An antibody Fv against a Streptomyces peptidoglycan binding-like domain

The surface covered by the binder consisted of short helical stretches and an adjoining loop, with acidic side chains arranged around a methionine and a tyrosine. It belonged to a peptidoglycan binding-like domain-containing protein from Streptomyces. The binder was an antibody Fv, whose VH and VL chains are each numbered sequentially here. All structures and effects on binding were computed, and none was measured.

Target sequence: MLTSRRARPLAALVLAASTLGTLLATAPQASASEYRSACFDSVGTRRSANGWLIPARNFQYGSTGVCVRELQSDVASIMGIDPADWPFVDGVFGTKTDDYIKEFQRQHHLIVDGVVGPNTWEALISRTTD

Starting design: VH: QVQLQESGPGLVKPSETLSLTCTVSGFSVKFYRLHWVRQAPGKGLEWLGVISMDGKTTYNTPFTSRLTISVDTSKNQFSLKLSSVTAADTAVYYCARSSFRAFAHWGQGTLVTVSS VL: EIVLTQSPDFQSVTPKEKVTITCRASQSVGNKLHWYQQKPDQSPKLLIKHASTLQSGIPSRFSGSGSGTDFTLTINSLEAEDAATYYCQQSQSGPLTFGQGTKLEIK

The predicted pose of the binder on its target:
């Protein structure tokens, strides 16, 4: 399920009433971005240096909203964090989210500043498409 | 690059406490579930327990009274203490990091022999 | 506690042949079944996660299948370096458990 693709995730239908995934007429699962389409709609999009469609705004400590839910879900999935440990996916970029983003940046050799800018967005989006 | 390495005494006397440390690099211990697994010579793999990101531990049933797993975030280490050891505790001990409860990252293992 | 029973315990095989190892769980584990290779004096190496997903860096001659209680690891064209002991592991419920192992030797 980790195949990279740009834009137009089909996951939007997956999110209705806590039903998860296309097998998910039967069971919930964590997947790439149930929030991605809403985030793109909320803040618009831009292209990363390598051509990935990413949100048009940066996010950091103090940010809120659906794009924060998107980046929280992405980082937890990529880092392989057990779903039981995901209580921080709440749309509030607080201390816990800041810690996780900095760890992700460290692991992927990005600037470790806690700011989800174009390079960090590309790293998140490209690893969570599909 | 993700690395884990076990260290500690290779010889422990019966009835004493076996103590091991896993030093990690390429990630911070505070973000992952961290496990100990052992393998008696010539035998299979046995899961001992896990420490979760919030510091909660879960131990395999035979070990609940003897095993302690702990973490030291400042040193980027986690550790195992197994009390009241016998010859049956002689094994290679591995530390491991799980991702979705599969073990993609293991230490090299360290043999601990329990002998007088 | 979920018991995993592997079959066979031991197999002597000729290079380039297909090898099949099975793992049966005492109760359903869904797809939460993983496969490891262990060579002498080495730590285990993850081959297959979640029944059928090939771990990054593992040769495509390895594949996994099954769900629920019956799982299979397949090596489609055995190579000499595949001589090792193979373990299945379930993560559906604690305690996490391993199969007893299957040792492959080269004829």
């Amino acid at each position: 399920m980790l195949t990279s693709r740009r834009a137009r995730p089909l996951a939007a239908l997956v999110l209705a009433a806590s039903t998860l995934g296309t097998l998910l007429a039967t069971a919930p699962q964590a997947s790439a971005s149930e929030y991605r389409s809403a985030c793109f709609d909320s803040v618009g999009t831009r292209r990363s240096a390598n051509g990935w469609l990413i949100p048009a705004r940066n996010f950091q400590y103090g940010s809120t909203g659906v794009c924060v839910r998107e980046l929280q879900s992405d980082v937890a999935s990529i880092m392989g964090i057990d779903p039981a440990d995901w209580p921080f996916v709440d749309g509030v970029f607080g201390t816990k989210t800041d810690d996780y983003i900095k760890e992700f940046q460290r692991q992927h050799h990005l600037i470790v500043d806690g700011v989800v800018g174009p390079n960090t967005w590309e790293a998140l989006i490209s690893r969570t498409t599909d | 690059q993700v690395q884990l390495q076990e260290s500690g005494p290779g010889l422990v006397k019966p009835s004493e406490t076996l103590s091991l440390t896993c030093t990690v690099s390429g990630f911070s211990v505070k973000f992952y579930r961290l496990h100990w697994v052992r393998q008696a010579p010539g035998k299979g793999l046995e899961w001992l327990g896990v420490i979760s990101m919030d510091g909660k531990t879960t131990y395999n049933t035979p070990f609940t009274s003897r095993l302690t797993i702990s973490v030291d975030t400042s040193k980027n280490q986690f550790s195992l203490k197994l009390s009241s050891v016998t010859a049956a505790d002689t094994a290679v001990y591995y530390c491991a990091r799980s991702s979705f409860r599969a073990f993609a990252h293991w230490g090299q293992g360290t043999l601990v022999t329990v002998s007088s | 506690e979920i018991v995993l029973t592997q079959s066979p315990d031991f197999q002597s095989v000729t290079p380039k042949e297909k090898v099949t190892i099975t793992c049966r769980a005492s109760q359903s584990v869904g797809n939460k079944l993983h496969w490891y290779q262990q060579k002498p004096d080495q730590s285990p190496k993850l081959l297959i996660k979640h029944a059928s997903t090939l771990q990054s860096g593992i040769p495509s001659r390895f594949s996994g299948s099954g769900s629920g209680t019956d799982f299979t690891l397949t090596i489609n064209s055995l190579e000499a370096e595949d001589a090792a002991t193979y373990y299945c592991q379930q993560s559906q419920s604690g305690p996490l458990t391993f199969g007893q192992g299957t040792k492959l030797e080269i004829k």

In the starting model, VH F31 of CDR-H1 lay against target M79, D99, Y100 and E103. Beside it, VH Y32 touched target M79 and hydrogen-bonded to Q107, while the backbone of VH S28 bonded to target E103. VH R33 formed salt bridges with target D82 and D85, and VH R101 also paired with D82. Each round compared a variant with the reference, the best design up to that point, beginning with this one.

Round 1 made the replacement VH G26K in CDR-H1, and predicted binding was weaker. The glycine had only grazed target Q107, and the variant could not be placed reliably on the target. So slight a contact did not explain the loss, although glycine may have allowed a loop conformation less accessible to lysine.

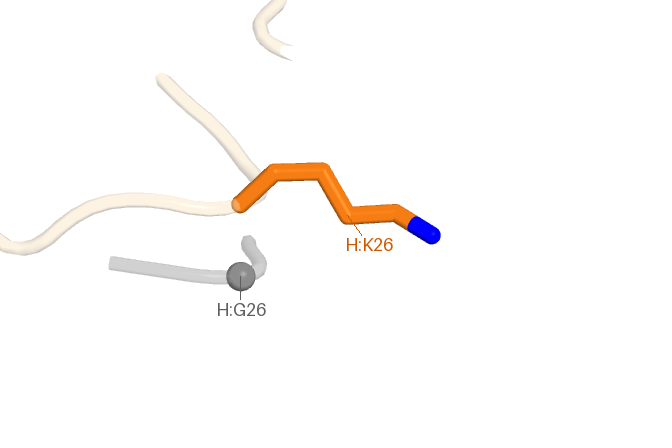
VH G26K is shown with the old residue in gray and the new one in orange, with no target residue (blue in other close-ups) near enough to be drawn. Only one of the repeated predictions is pictured each time, with dashes for its possible hydrogen bonds; some don't hold up in repeat predictions, and the text doesn't count them.

With VH Y32F in round 2, computed binding went down. The tyrosine had rested on target M79 and hydrogen-bonded to Q107, whereas the phenylalanine variant gave no dependable pose. Because phenylalanine keeps the ring and lacks only the hydroxyl, the result suggested that this polar group mattered.

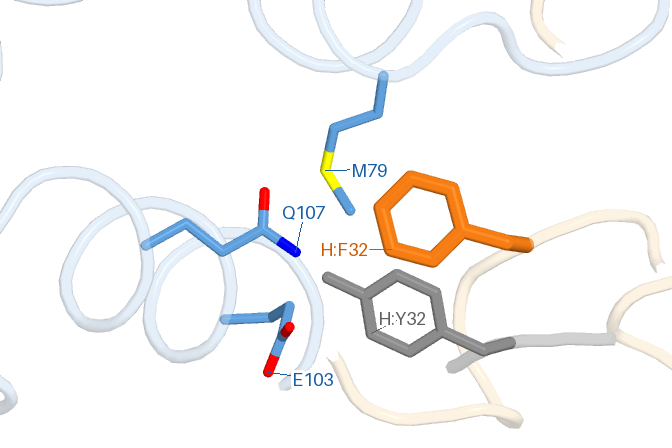
VH Y32F is shown with target M79, E103 and Q107.

Round 3 combined VH K30N with VH Y32L, and the pair underperformed in silico. The lysine had made marginal contact with target D99, and the tyrosine had engaged M79 and Q107. The variant's placement was uncertain. It had lost both a positive charge near an acid and an aromatic side chain, and this round alone could not separate their effects.

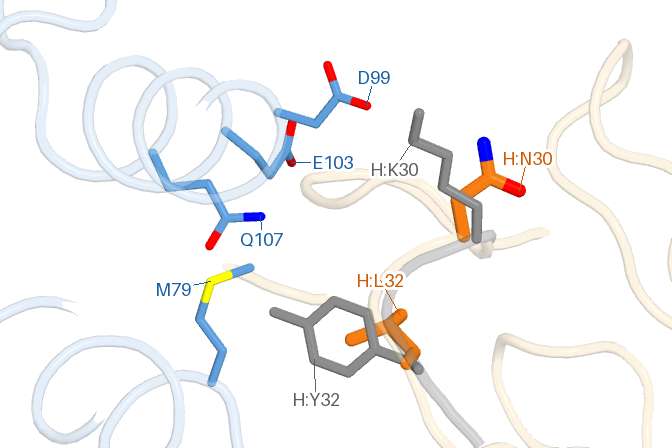
VH K30N and Y32L appear with target M79, D99, E103 and Q107.

Round 4 tested VH Y32L alone, and predicted binding was again weaker, so this replacement was unfavorable even with VH K30 intact. No trustworthy pose emerged. Leucine could in principle pack against target M79, but its side chain cannot hydrogen-bond to Q107, and hydrophobicity alone seemed insufficient. The starting design remained the reference.

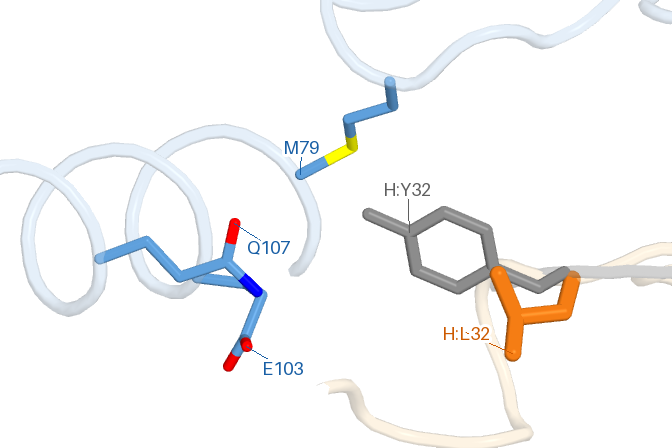
VH Y32L appears beside target M79, E103 and Q107.

In round 5, VH F100T in CDR-H3 outperformed the reference in silico and was carried forward. The phenylalanine had pressed against target S77, G80 and P83, while threonine only brushed G80. The loss of contact did not itself explain the gain. One possibility was that the large ring crowded the target loop, where a small polar side chain fitted more easily.

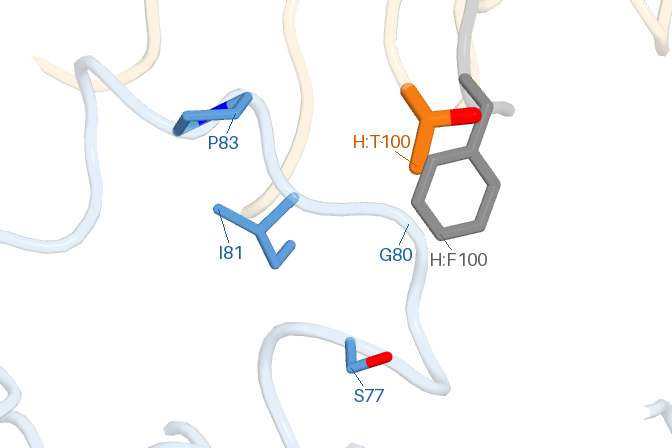
VH F100T is shown with target S77, G80, I81 and P83.

Round 6 paired VH M53T with VH T100N, and computed binding went up. In CDR-H2, the methionine's packing against target D85 and Y100 gave way to a hydrogen bond from threonine to D85, a natural partner for a hydroxyl. At VH position 100, a glancing contact with target G80 became a hydrogen bond between the two backbones, so any help from the asparagine side chain was probably indirect. Either replacement could have produced the gain, and both entered the reference.

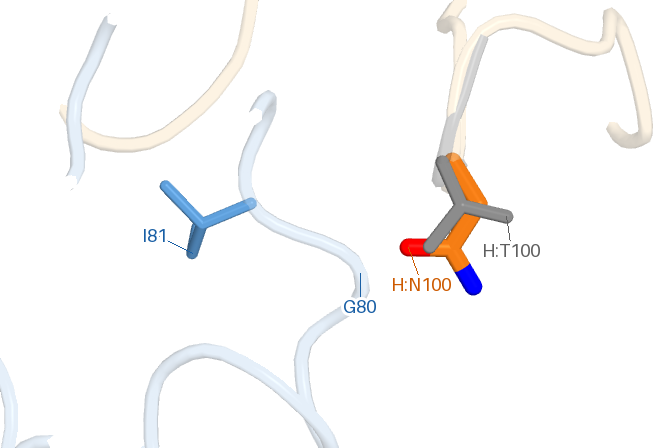
VH T100N is drawn with target G80 and I81.

VH F31N, in round 7, made predicted binding far weaker. The phenylalanine had spanned target M79, D99, Y100 and E103, and without it the complex could not be modelled with confidence. The smaller, polar asparagine probably could not replace the broad nonpolar face that the ring offered to the methionine and the neighboring helix. VH F31 stayed.

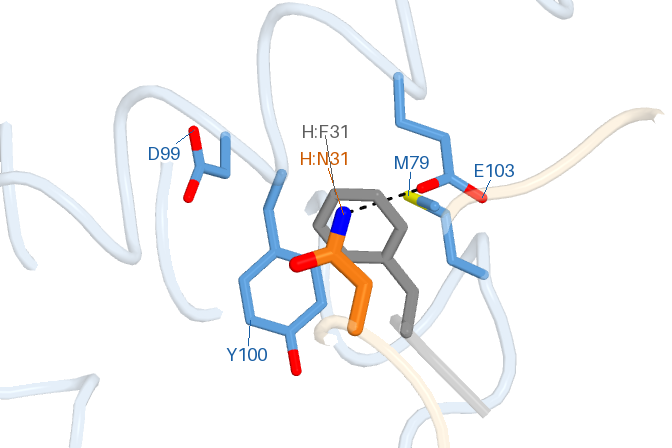
VH F31N is shown among target M79, D99, Y100 and E103.

Round 8 introduced VL G94Y in CDR-L3, and predicted binding was stronger. The glycine had made no consistent contact, whereas the tyrosine reached target L24, outside the main patch. VH R101 also gained packing against target P83. The benefit may therefore have come both from covering a hydrophobic side chain and from a better fit of CDR-H3. This variant became the reference.

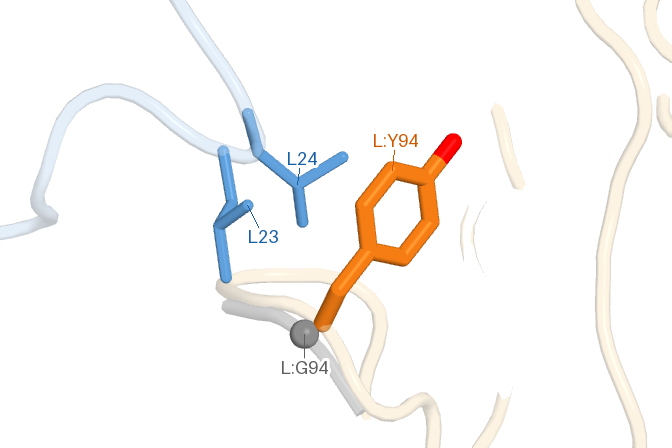
VL G94Y is shown with target L23 and L24, with the old binder laid onto the new pose.

In round 9, VH Y32R sent computed binding sharply down. In the reference, the tyrosine lay against target M79 and I81 and hydrogen-bonded to Q107 and the backbone of M79. The arginine variant had no reliable pose. Arginine can donate hydrogen bonds, but its flexible, charged side chain was presumably a poor match for this partly nonpolar site.

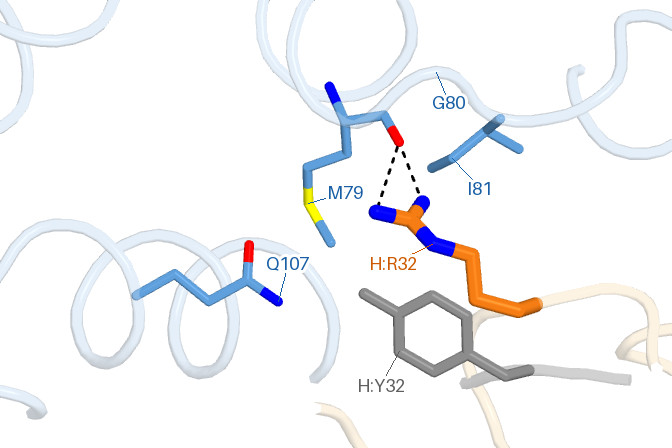
VH Y32R appears with target M79, G80, I81 and Q107.

Round 10 tried VH S99M in CDR-H3, and predicted binding was essentially unchanged. Methionine packed against target G80, which serine had scarcely reached, but the pose shifted and VH R101 lost its packing on target P83. The gain and loss may have offset each other, and the reference kept its serine.

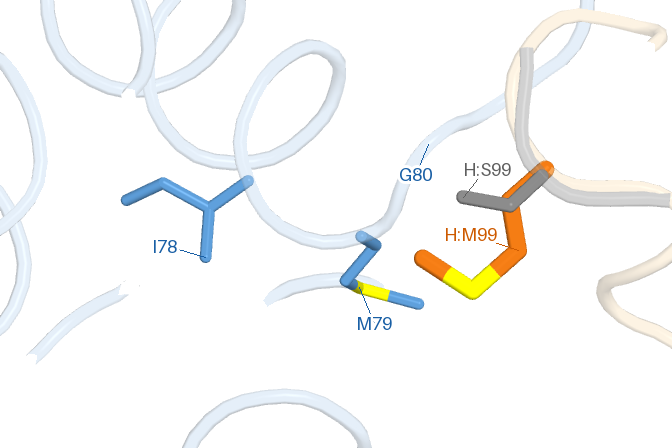
VH S99M is shown with target I78, M79 and G80, with the old binder superimposed on the new pose.

The replacement in round 11, VH Y32D, underperformed by a wide margin in silico. The variant could not be positioned with any certainty. Aspartate was probably too short and polar to reproduce the tyrosine's packing on target M79 and I81 while reaching Q107, and it brought negative charge toward an already acidic surface.

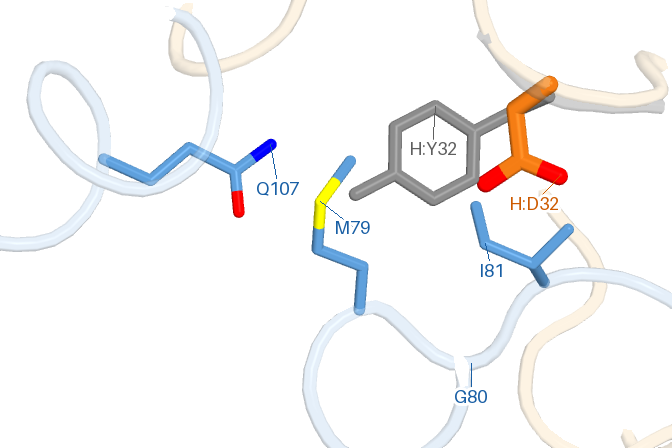
VH Y32D is shown with target M79, G80, I81 and Q107, with the variant laid onto the earlier design's pose.

Round 12 combined VH N100Y with VL Y94W, and computed binding fell steeply. The new VH tyrosine leaned on target G80 in place of the backbone hydrogen bond, and the VL tryptophan did not keep the contact with target L24. The pose moved, and VH R101 no longer packed against target P83. A penalty for a ring at VH position 100 would agree with round 5, but neither replacement was isolated, and neither was kept.

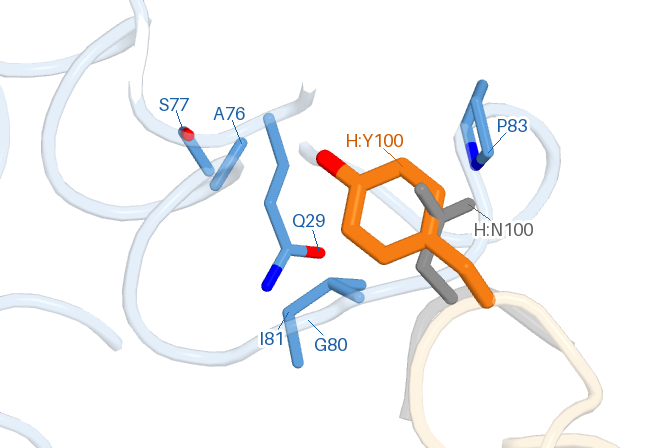
VH N100Y is drawn with target Q29, A76, S77, G80, I81 and P83.

With VL L96Y in round 13, predicted binding was stronger, and the replacement joined the reference. The leucine in CDR-L3 had lightly touched target L24, while the tyrosine lightly touched D82 in a shifted pose. These faint contacts did not account for the improvement. The larger side chain may instead have altered how the binding loops sat together.

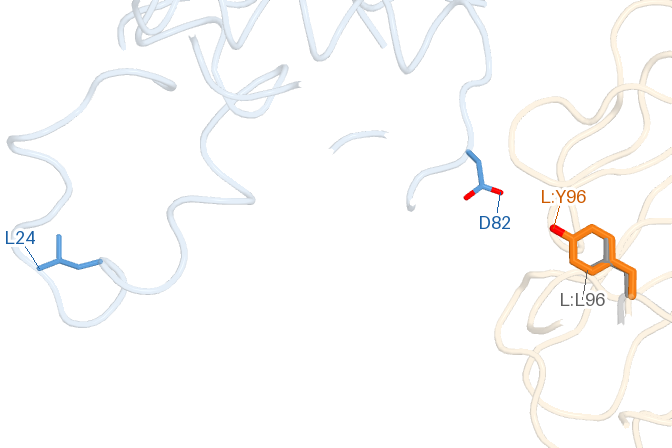
VL L96Y appears with target L24 and D82.

Round 14 applied VH Y32R to this new reference, and predicted binding was much weaker. The tyrosine had retained its packing on target M79 and I81 and its hydrogen bonds to Q107 and the M79 backbone, and arginine once more left the pose unresolved. The change in VL had apparently not eased the requirement at this site.

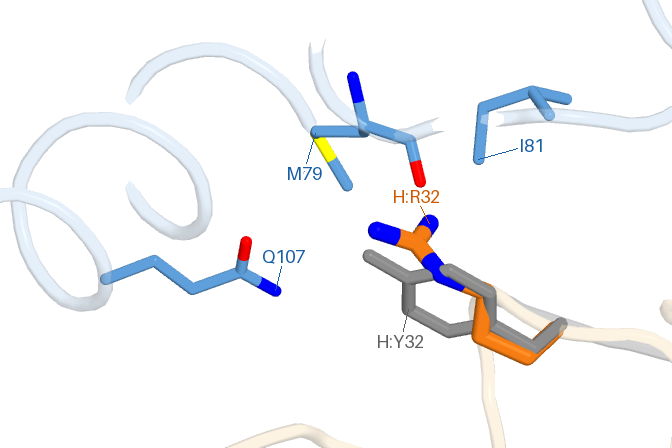
VH Y32R is shown with target M79, I81 and Q107, with the variant superimposed on the earlier design's pose.

The best design overall was that of round 13, which differed from the start by VH M53T, VH F100N, VL G94Y and VL L96Y. Its predicted binding was far stronger than that of the starting design, and its interface was modelled with confidence.

Final design: VH: QVQLQESGPGLVKPSETLSLTCTVSGFSVKFYRLHWVRQAPGKGLEWLGVISTDGKTTYNTPFTSRLTISVDTSKNQFSLKLSSVTAADTAVYYCARSSNRAFAHWGQGTLVTVSS VL: EIVLTQSPDFQSVTPKEKVTITCRASQSVGNKLHWYQQKPDQSPKLLIKHASTLQSGIPSRFSGSGSGTDFTLTINSLEAEDAATYYCQQSQSYPYTFGQGTKLEIK

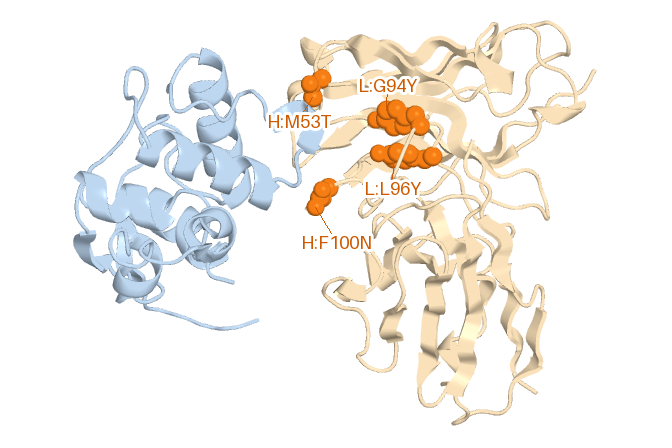
The whole final complex is shown with the target in pale blue, the binder in pale orange and the side chains that differ from the start as orange spheres.

Taken together, the predictions favored a binder anchored by aromatic side chains in CDR-H1. These were phenylalanine at VH 31, against target M79 and the helix bearing Y100, and tyrosine at VH 32, whose ring and hydroxyl suited the site formed by target M79, I81 and Q107. Around them, positive side chains met the target's acids in the final model, VH K30 with D99, VH R33 with D82 and D85, and VH R101 with D82, although none was tested alone. Backbone hydrogen bonds joined VH S28 to target E103 and VH N100 to target G80.

The predictions also favored a small polar residue at VH 100, threonine at VH 53 (tested only alongside VH N100), and tyrosines at VL 94 and 96, though the threonine and these tyrosines were not among the main contacts of the final model. They argued against lysine at VH 26, asparagine at VH 31, a bulky ring at VH 100, and every alternative tried for the tyrosine at VH 32, especially the charged ones.